# A minibinder against a thioredoxin domain-containing protein

The target was a thioredoxin domain-containing protein from Agaricomycetidae.

Target sequence: MPIYIADPSIDPVSLQTVPEKYLIFYASVVDGKMWCPDCVDVDPLIQEAFSGEDKPGALLVYVGNRTQWKTPSNIFRQAPWKVTGVPAIVKVKDGHPGERIVEGEITRDRLAEFVKAD

Starting binder: NKEIRQQQQDVIRYMKHYKKKKKEIKRLKKTGAASPEELQEMIQLLKLGFKFIIKSIKKLIRLMNQ

In silico complex, binder last:
């Protein structure tokens, strides 16, 4: 199954109601490319972990352009998700944020362990 | 129209999930396997999910009318 992409207008409360058990927070695309190079760099690992019929369900959420993301009131920096940096992967437990791995923590081995624990 | 097809699939996914959660809540009530607090929380999320589905259907209608 593919990695689905959240509607750009999705609000954080609605993210609590989606079927996917993983949320992937990425820098938004600006001029054809995600503005955060770390997101570009980890994308192959993300595709390997979540793209496919036997892979756990994940929903990709773009957090906004650089200016929107640097604003402290960015809706994904706020409750309930409290995302501190991108890229980030957050488990969803009964509609609430659970365990997460962020930025440099996202390596092949750590990501494999992160999704295997389910 | 790729955008319409994608929105249709999103609505279907959200509807399936809503129905599954509704059935789960009914089962937990019958078996007593969840506390009243857990059930109340699940019911609130179910209501929010329904509102989101309505919003998603409204978007689908807008796309179809373009």
């Amino acid at each position: 199954m593919p990695i689905y992409i959240a509607d750009p207008s999705i609000d954080p409360v609605s993210l609590q109601t989606v079927p996917e058990k993983y949320l992937i927070f990425y820098a938004s695309v600006v001029d054809g490319k995600m503005w955060c190079p770390d997101c570009v760099d980890v994308d192959p690992l993300i595709q390997e972990a979540f793209s496919g019929e036997d892979k756990p369900g994940a929903l990709l959420v773009y957090v906004g352009n650089r200016t929107q993301w640097k604003t402290p009131s960015n809706i994904f920096r706020q409750a309930p998700w409290k995302v501190t940096g991108v890229p980030a992967i957050v488990k969803v437990k009964d509609g609430h944020p659970g365990e997460r791995i962020v930025e440099g923590e996202i390596t092949r081995d750590r990501l494999a362990e992160f999704v295997k624990a389910d | 129209n790729k955008e319409i097809r994608q929105q249709q699939q999103d609505v279907i996914r959200y509807m399936k999930h809503y129905k599954k959660k509704k059935k789960e809540i009914k089962r937990l009530k019958k078996t007593g396997a969840a506390s009243p607090e857990e059930l109340q929380e699940m019911i609130q999320l179910l209501k929010l999910g329904f509102k989101f589905i309505i919003k998603s259907i409204k978007k689908l209608i807008r796309l179809m009318n373009q």

All structures and binding outcomes described here were computed predictions, not measurements.

## The target's stretch from Ile10 to Pro19

Round 1 made F52Q in the binder's second helix, where Phe52 lay against the target's Ile10 and Ser14. Predicted affinity was far lower, and the variant could not be placed reliably on the target. Glutamine probably could not replace the broad nonpolar face that the ring offered to Ile10.

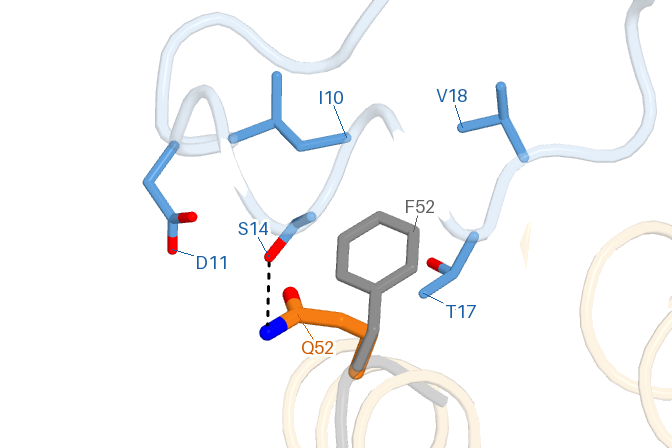
F52Q, with the old side chain in gray, the new one in orange, and target Ile10, Asp11, Ser14, Thr17 and Val18 in blue. Each close-up shows one of several predicted models, with close polar atoms joined by dashes; a bond that most other predictions lack is treated as absent in the text.

Round 2 tried H17I in the first helix, replacing a histidine that rested on the target's Val18 and Pro19. This was predicted to weaken binding greatly. No dependable binding mode emerged, suggesting that this loop suited a flat, polar ring better than a branched hydrocarbon.

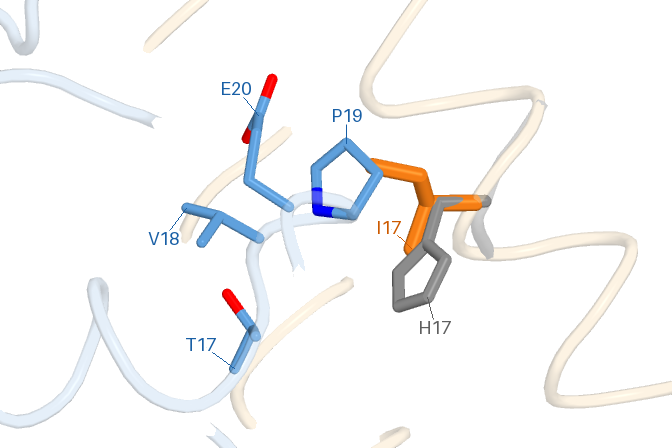
H17I laid onto the earlier design's pose, beside target Thr17, Val18, Pro19 and Glu20.

In round 3, Y14E removed a tyrosine that leaned on the target's Pro19. The predicted effect was strongly negative. The binder docked differently, with its Glu14 against the target's Thr107. Aromatic rings stack well on proline, and losing that pairing may have unseated the helix.

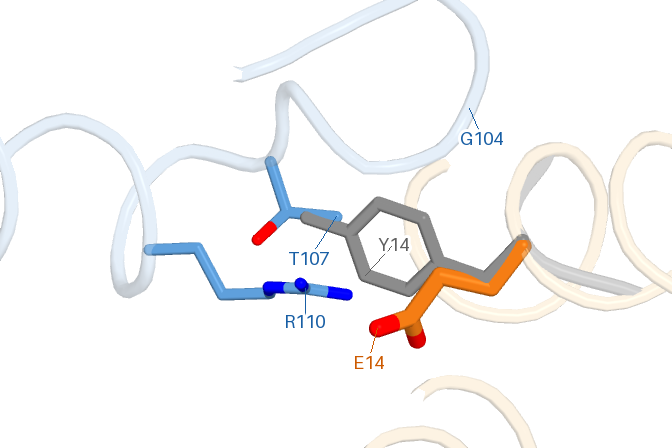
Y14E, with the old binder laid onto the new pose near target Gly104, Thr107 and Arg110.

## The second helix beside the target's Gln16 and His96

Round 4 introduced Q44R at a glutamine that had no consistent contact with the target. Predicted binding was stronger, and this variant replaced the starting design as the template, the best design so far and the basis for further mutations. Arg44 only grazed the target's Gln16 and His96, so the contacts did little to explain the gain.

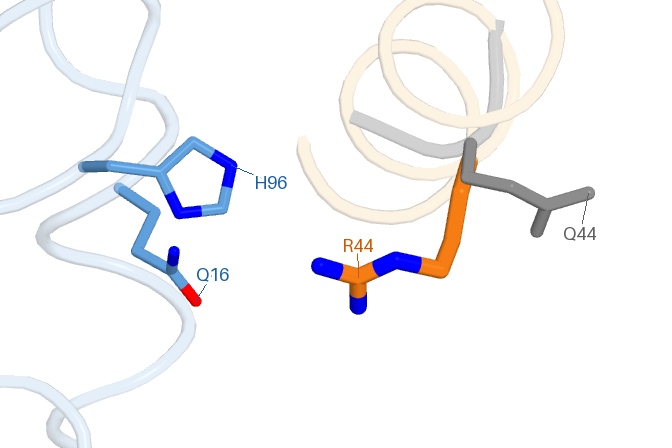
Q44R beside target Gln16 and His96.

Round 5 exchanged that lightly engaged arginine for valine, R44V. Predicted affinity was lower, so Arg44 stayed. Valine made no lasting contact with the target; its short reach or its modest helix propensity could have been responsible.

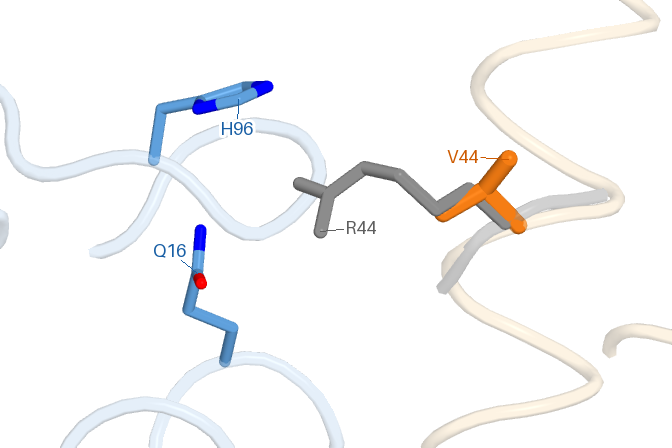
R44V with target Gln16 and His96.

Round 6 combined E38K+E41D. The binder's Glu38 had no regular partner, while its Glu41 lay against the target's His96 and hydrogen-bonded to it. The pair was predicted to strengthen binding, and both mutations entered the template. Asp41 kept the hydrogen bond without the packing, Lys38 brushed the target's Asp94, and the binder's His17 gained a hydrogen bond to the backbone of target Val18. A positive charge near Asp94 made electrostatic sense, but neither mutation was tested alone, so the credit could not be divided.

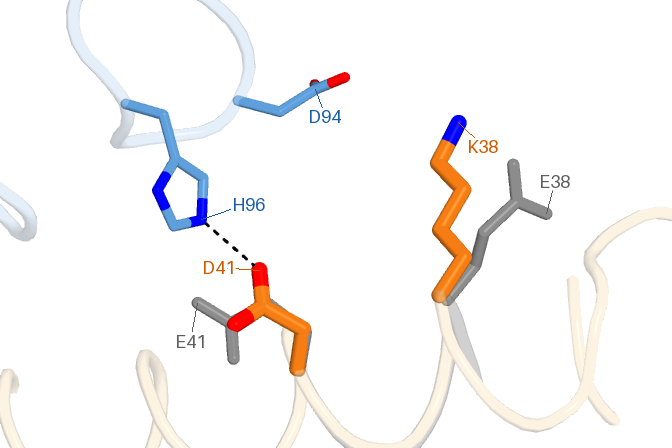
E38K+E41D opposite target Asp94 and His96.

## The binder's periphery and the approach to target Tyr4

Round 7 made L46H at a second-helix leucine that did not engage the target. Predicted affinity was essentially unchanged, and the template kept leucine. The histidine found no partner on the target either.

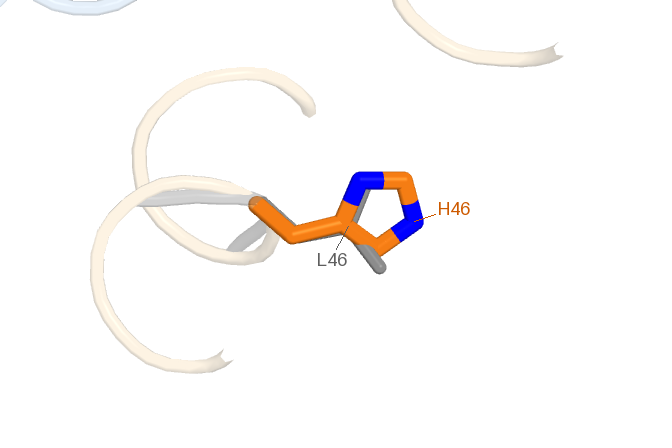
L46H, with no target residue near enough to be drawn.

In round 8, K2Q altered a lysine at the start of the first helix, also clear of the target. The predicted effect was neutral, and the mutation was not kept. Gln2 stayed out of contact, so the charge there probably mattered little.

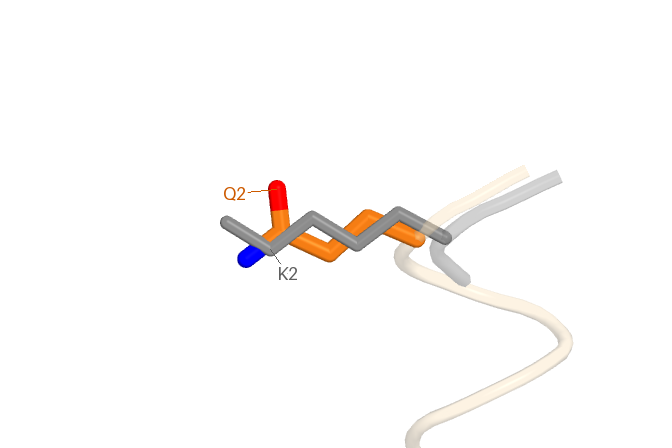
K2Q, with no target residue within drawing range.

Round 9 tested Q9E farther along that helix, where the glutamine lacked a stable target contact. Predicted binding was about the same, leaving the template as it was. Glu9 skimmed the target's Tyr4, apparently too lightly to matter.

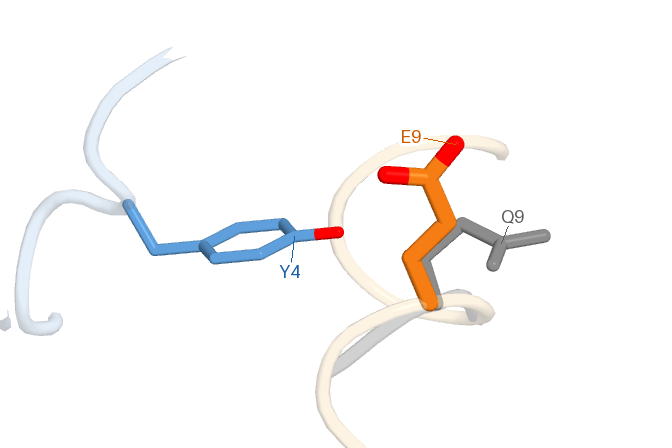
Q9E near target Tyr4.

## Around the target's Val13, Glu20 and Asp94

Round 10 made L48E in the second helix, where leucine sat against the target's Val13. Predicted affinity was higher, and Glu48 joined the template. The glutamate still lay on Val13, presumably through its methylene groups. Elsewhere, the binder's Lys21 gained a salt bridge to target Asp94, while the binder's Glu24 came close to that same negative charge. A small adjustment favoring the salt bridge may have supplied the gain, since the local contact did not account for it.

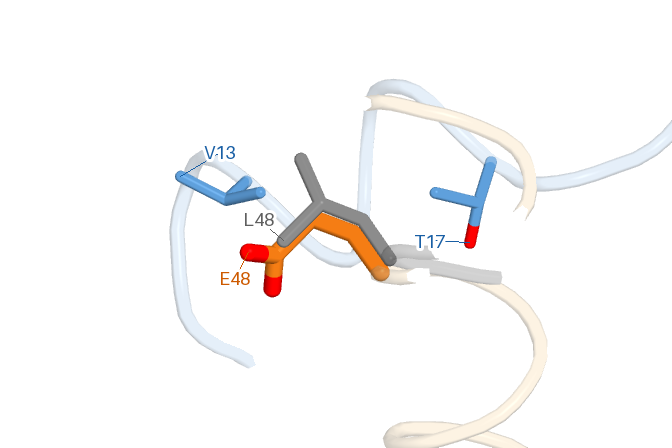
L48E beside target Val13 and Thr17.

Round 11 tried R13M. The binder's Arg13, in the first helix, lay against the target's Tyr4 and formed a salt bridge with its Glu20. The mutation was expected to hurt binding badly. The binder took up another pose, with Met13 on the target's Val13. Methionine is long and flexible too, so the missing guanidinium group was the likely cause.

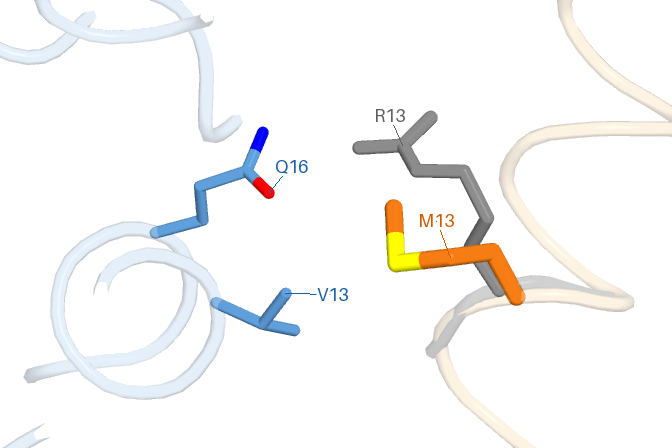
R13M, with the old binder laid onto the new pose by target Val13 and Gln16.

In round 12, E24R reversed the charge of the binder glutamate lying near the target's Asp94. Predicted affinity hardly moved, and Glu24 was retained. Arg24 made only glancing contact with Asp94, so this position may have been too peripheral for either repulsion or attraction to count.

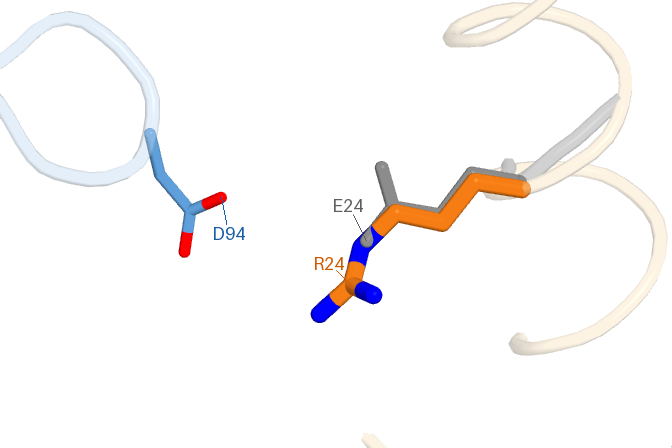
E24R near target Asp94.

Round 13 made R13D, replacing the arginine that engaged target Tyr4 and Glu20 with a short acid. Predicted binding was much weaker, with no trustworthy placement of the binder. Aspartate offered little surface to the tyrosine and would probably have repelled Glu20.

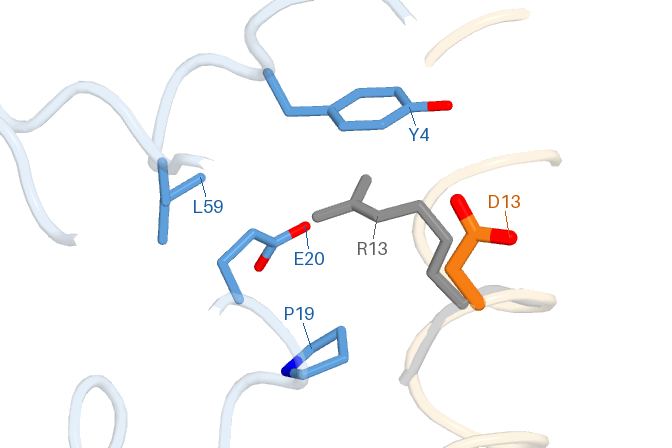
R13D laid onto the earlier design's pose, among target Tyr4, Pro19, Glu20 and Leu59.

## Along the face of the second helix

Round 14 paired L45V+F52V. In the template, Leu45 rested on the target's Gln16, and Phe52 on its Ile10 and Ser14. The predicted effect was strongly negative. Val45 touched target Gln16 and Thr17, while Val52 kept Ser14 but lost Ile10. The binder's Arg44 gained a hydrogen bond to Gln16, and its Tyr14 lost a contact that the template had acquired with target Val18. Uncovering Ile10 was a plausible cause, given round 1, though Val45 may have contributed.

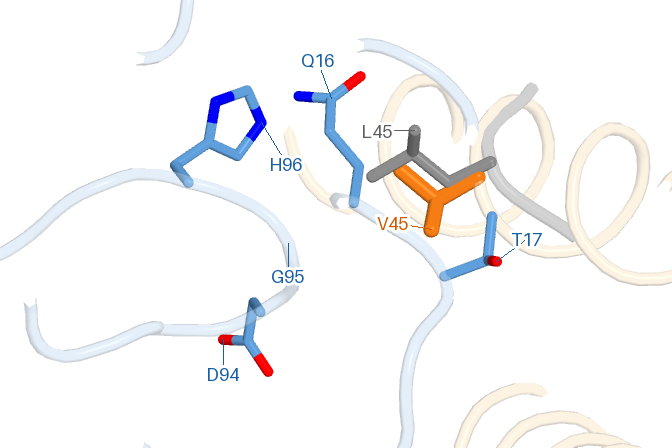
L45V among target Gln16, Thr17, Asp94, Gly95 and His96.

Round 15 tested R44N at the arginine that just reached target Gln16 and His96. Predicted binding was comparable, and the template kept Arg44. Asparagine had no persistent target contact, so arginine's reach and charge seemed dispensable in this template. The contacts left unexplained why glutamine and valine had fared worse earlier.

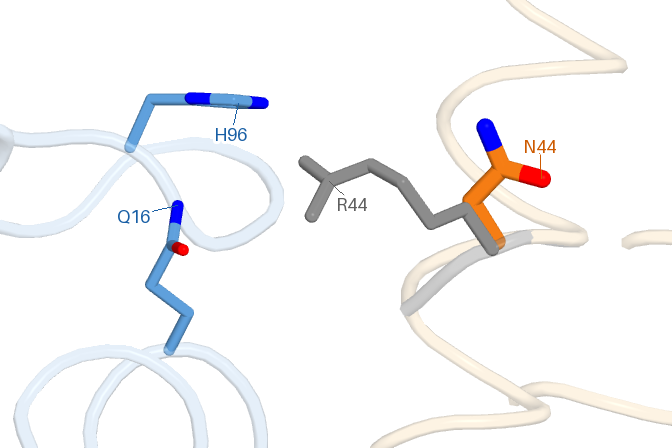
R44N alongside target Gln16 and His96.

Round 16 combined D41Q+E48S, changing the aspartate hydrogen-bonded to target His96 and the glutamate lying on target Val13. Together they were predicted to weaken binding sharply. Gln41 kept the hydrogen bond and also pressed against His96, whereas Ser48 scarcely reached the target's Val13 and Thr17. Serine may have been too short to cover Val13, but the loss of negative charge at either position could also have mattered.

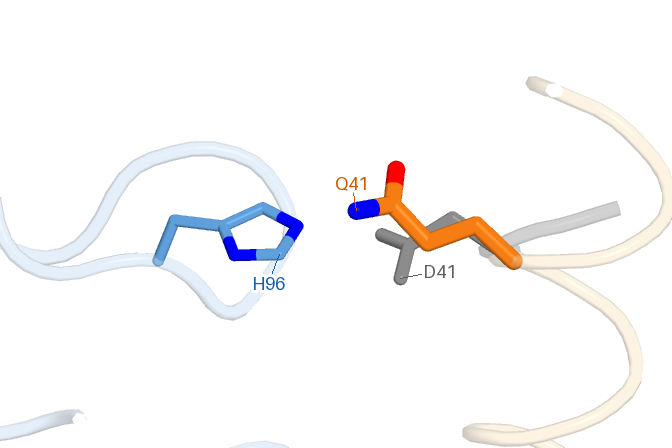
D41Q next to target His96.

Round 17 made D41T+F52E, altering the binder's partners for target His96 and for target Ile10 and Ser14. Predicted affinity was far lower, and the binder's position was left uncertain. A carboxylate facing the nonpolar Ile10 was a likely liability, although the threonine's share could not be separated.

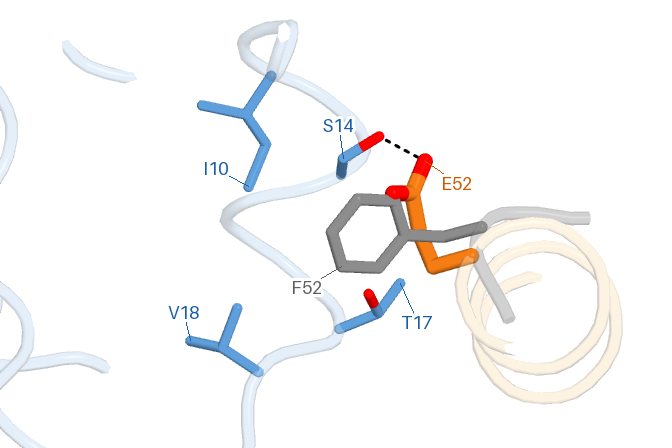
F52E with target Ile10, Ser14, Thr17 and Val18.

In round 18, L45Q+F52N put amides in place of the leucine on target Gln16 and the phenylalanine on target Ile10 and Ser14. This was expected to hurt binding severely. Gln45 hydrogen-bonded to the backbone of target Asp94, Asn52 retained only Ser14, and Arg44 gained a hydrogen bond to Gln16. Asp94 meanwhile lost its closeness to binder Glu24 and its salt bridges to binder Lys21 and Lys38, both present in the template by then. The new hydrogen bonds apparently could not repay the lost packing and charge pairing.

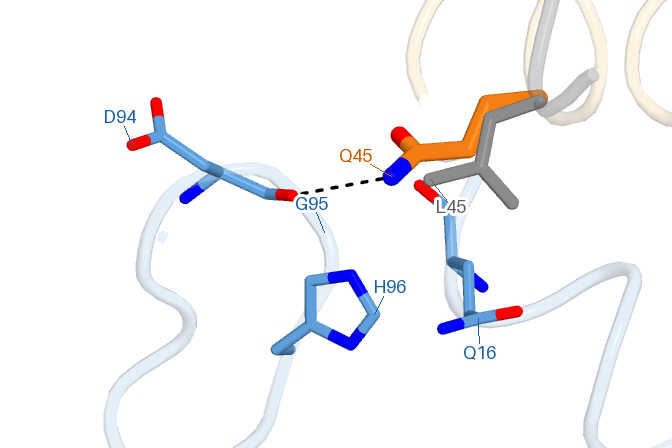
L45Q among target Gln16, Asp94, Gly95 and His96.

## The first helix at the target's Tyr4 and Glu20

Round 19 made R13A, trimming the arginine on target Tyr4 and Glu20 to a methyl group. Predicted binding was much weaker. The binder shifted, its Ala13 only brushed target Pro19, and its Tyr14 came off target Val18. Because alanine brought no opposing charge, losing the arginine's own interactions appeared sufficient to disturb the helix.

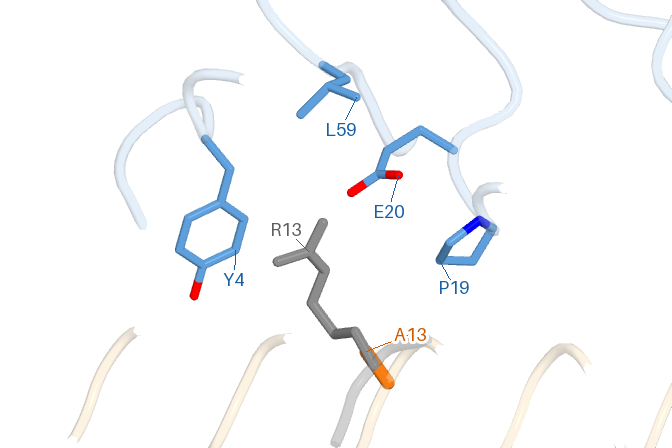
R13A among target Tyr4, Pro19, Glu20 and Leu59.

## The interface as a whole

The best design was the template from round 10, carrying E38K+E41D+Q44R+L48E. Its predicted affinity was far higher than the starting binder's, and its interface was modelled with confidence.

Final binder: NKEIRQQQQDVIRYMKHYKKKKKEIKRLKKTGAASPEKLQDMIRLLKEGFKFIIKSIKKLIRLMNQ

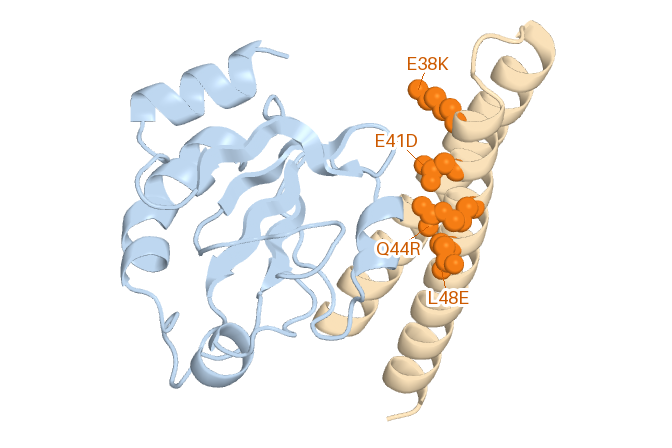
The final complex, with the target in pale blue, the binder in pale orange, and side chains that differ from the start as orange spheres.

On the binder's first helix, the predictions favored arginine at position 13 for the target's Tyr4 and Glu20, and the rings of Tyr14 and His17 for the target's Val18 and Pro19, with His17 also bonding to the Val18 backbone. On the second helix they favored a large nonpolar ring, Phe52, over the target's Ile10 and Ser14. A single mutation at each of these positions was enough to lower predicted affinity greatly.

Around that core, the favored design placed lysines at 21 and 38 by the target's Asp94, aspartate at 41 by its His96, leucine at 45 on its Gln16, and glutamate at 48 on its Val13. The evidence for 38, 41 and 45 came only from paired mutations, and neither Lys21 nor Lys59, which formed a salt bridge with target Asp7, was varied. Arginine or asparagine served at binder position 44, while 2, 9, 24 and 46 tolerated the changes tried. The predictions argued against removing Arg13, exchanging the interface rings for smaller or acidic side chains, and giving up packing and salt bridges in return for extra hydrogen bonds.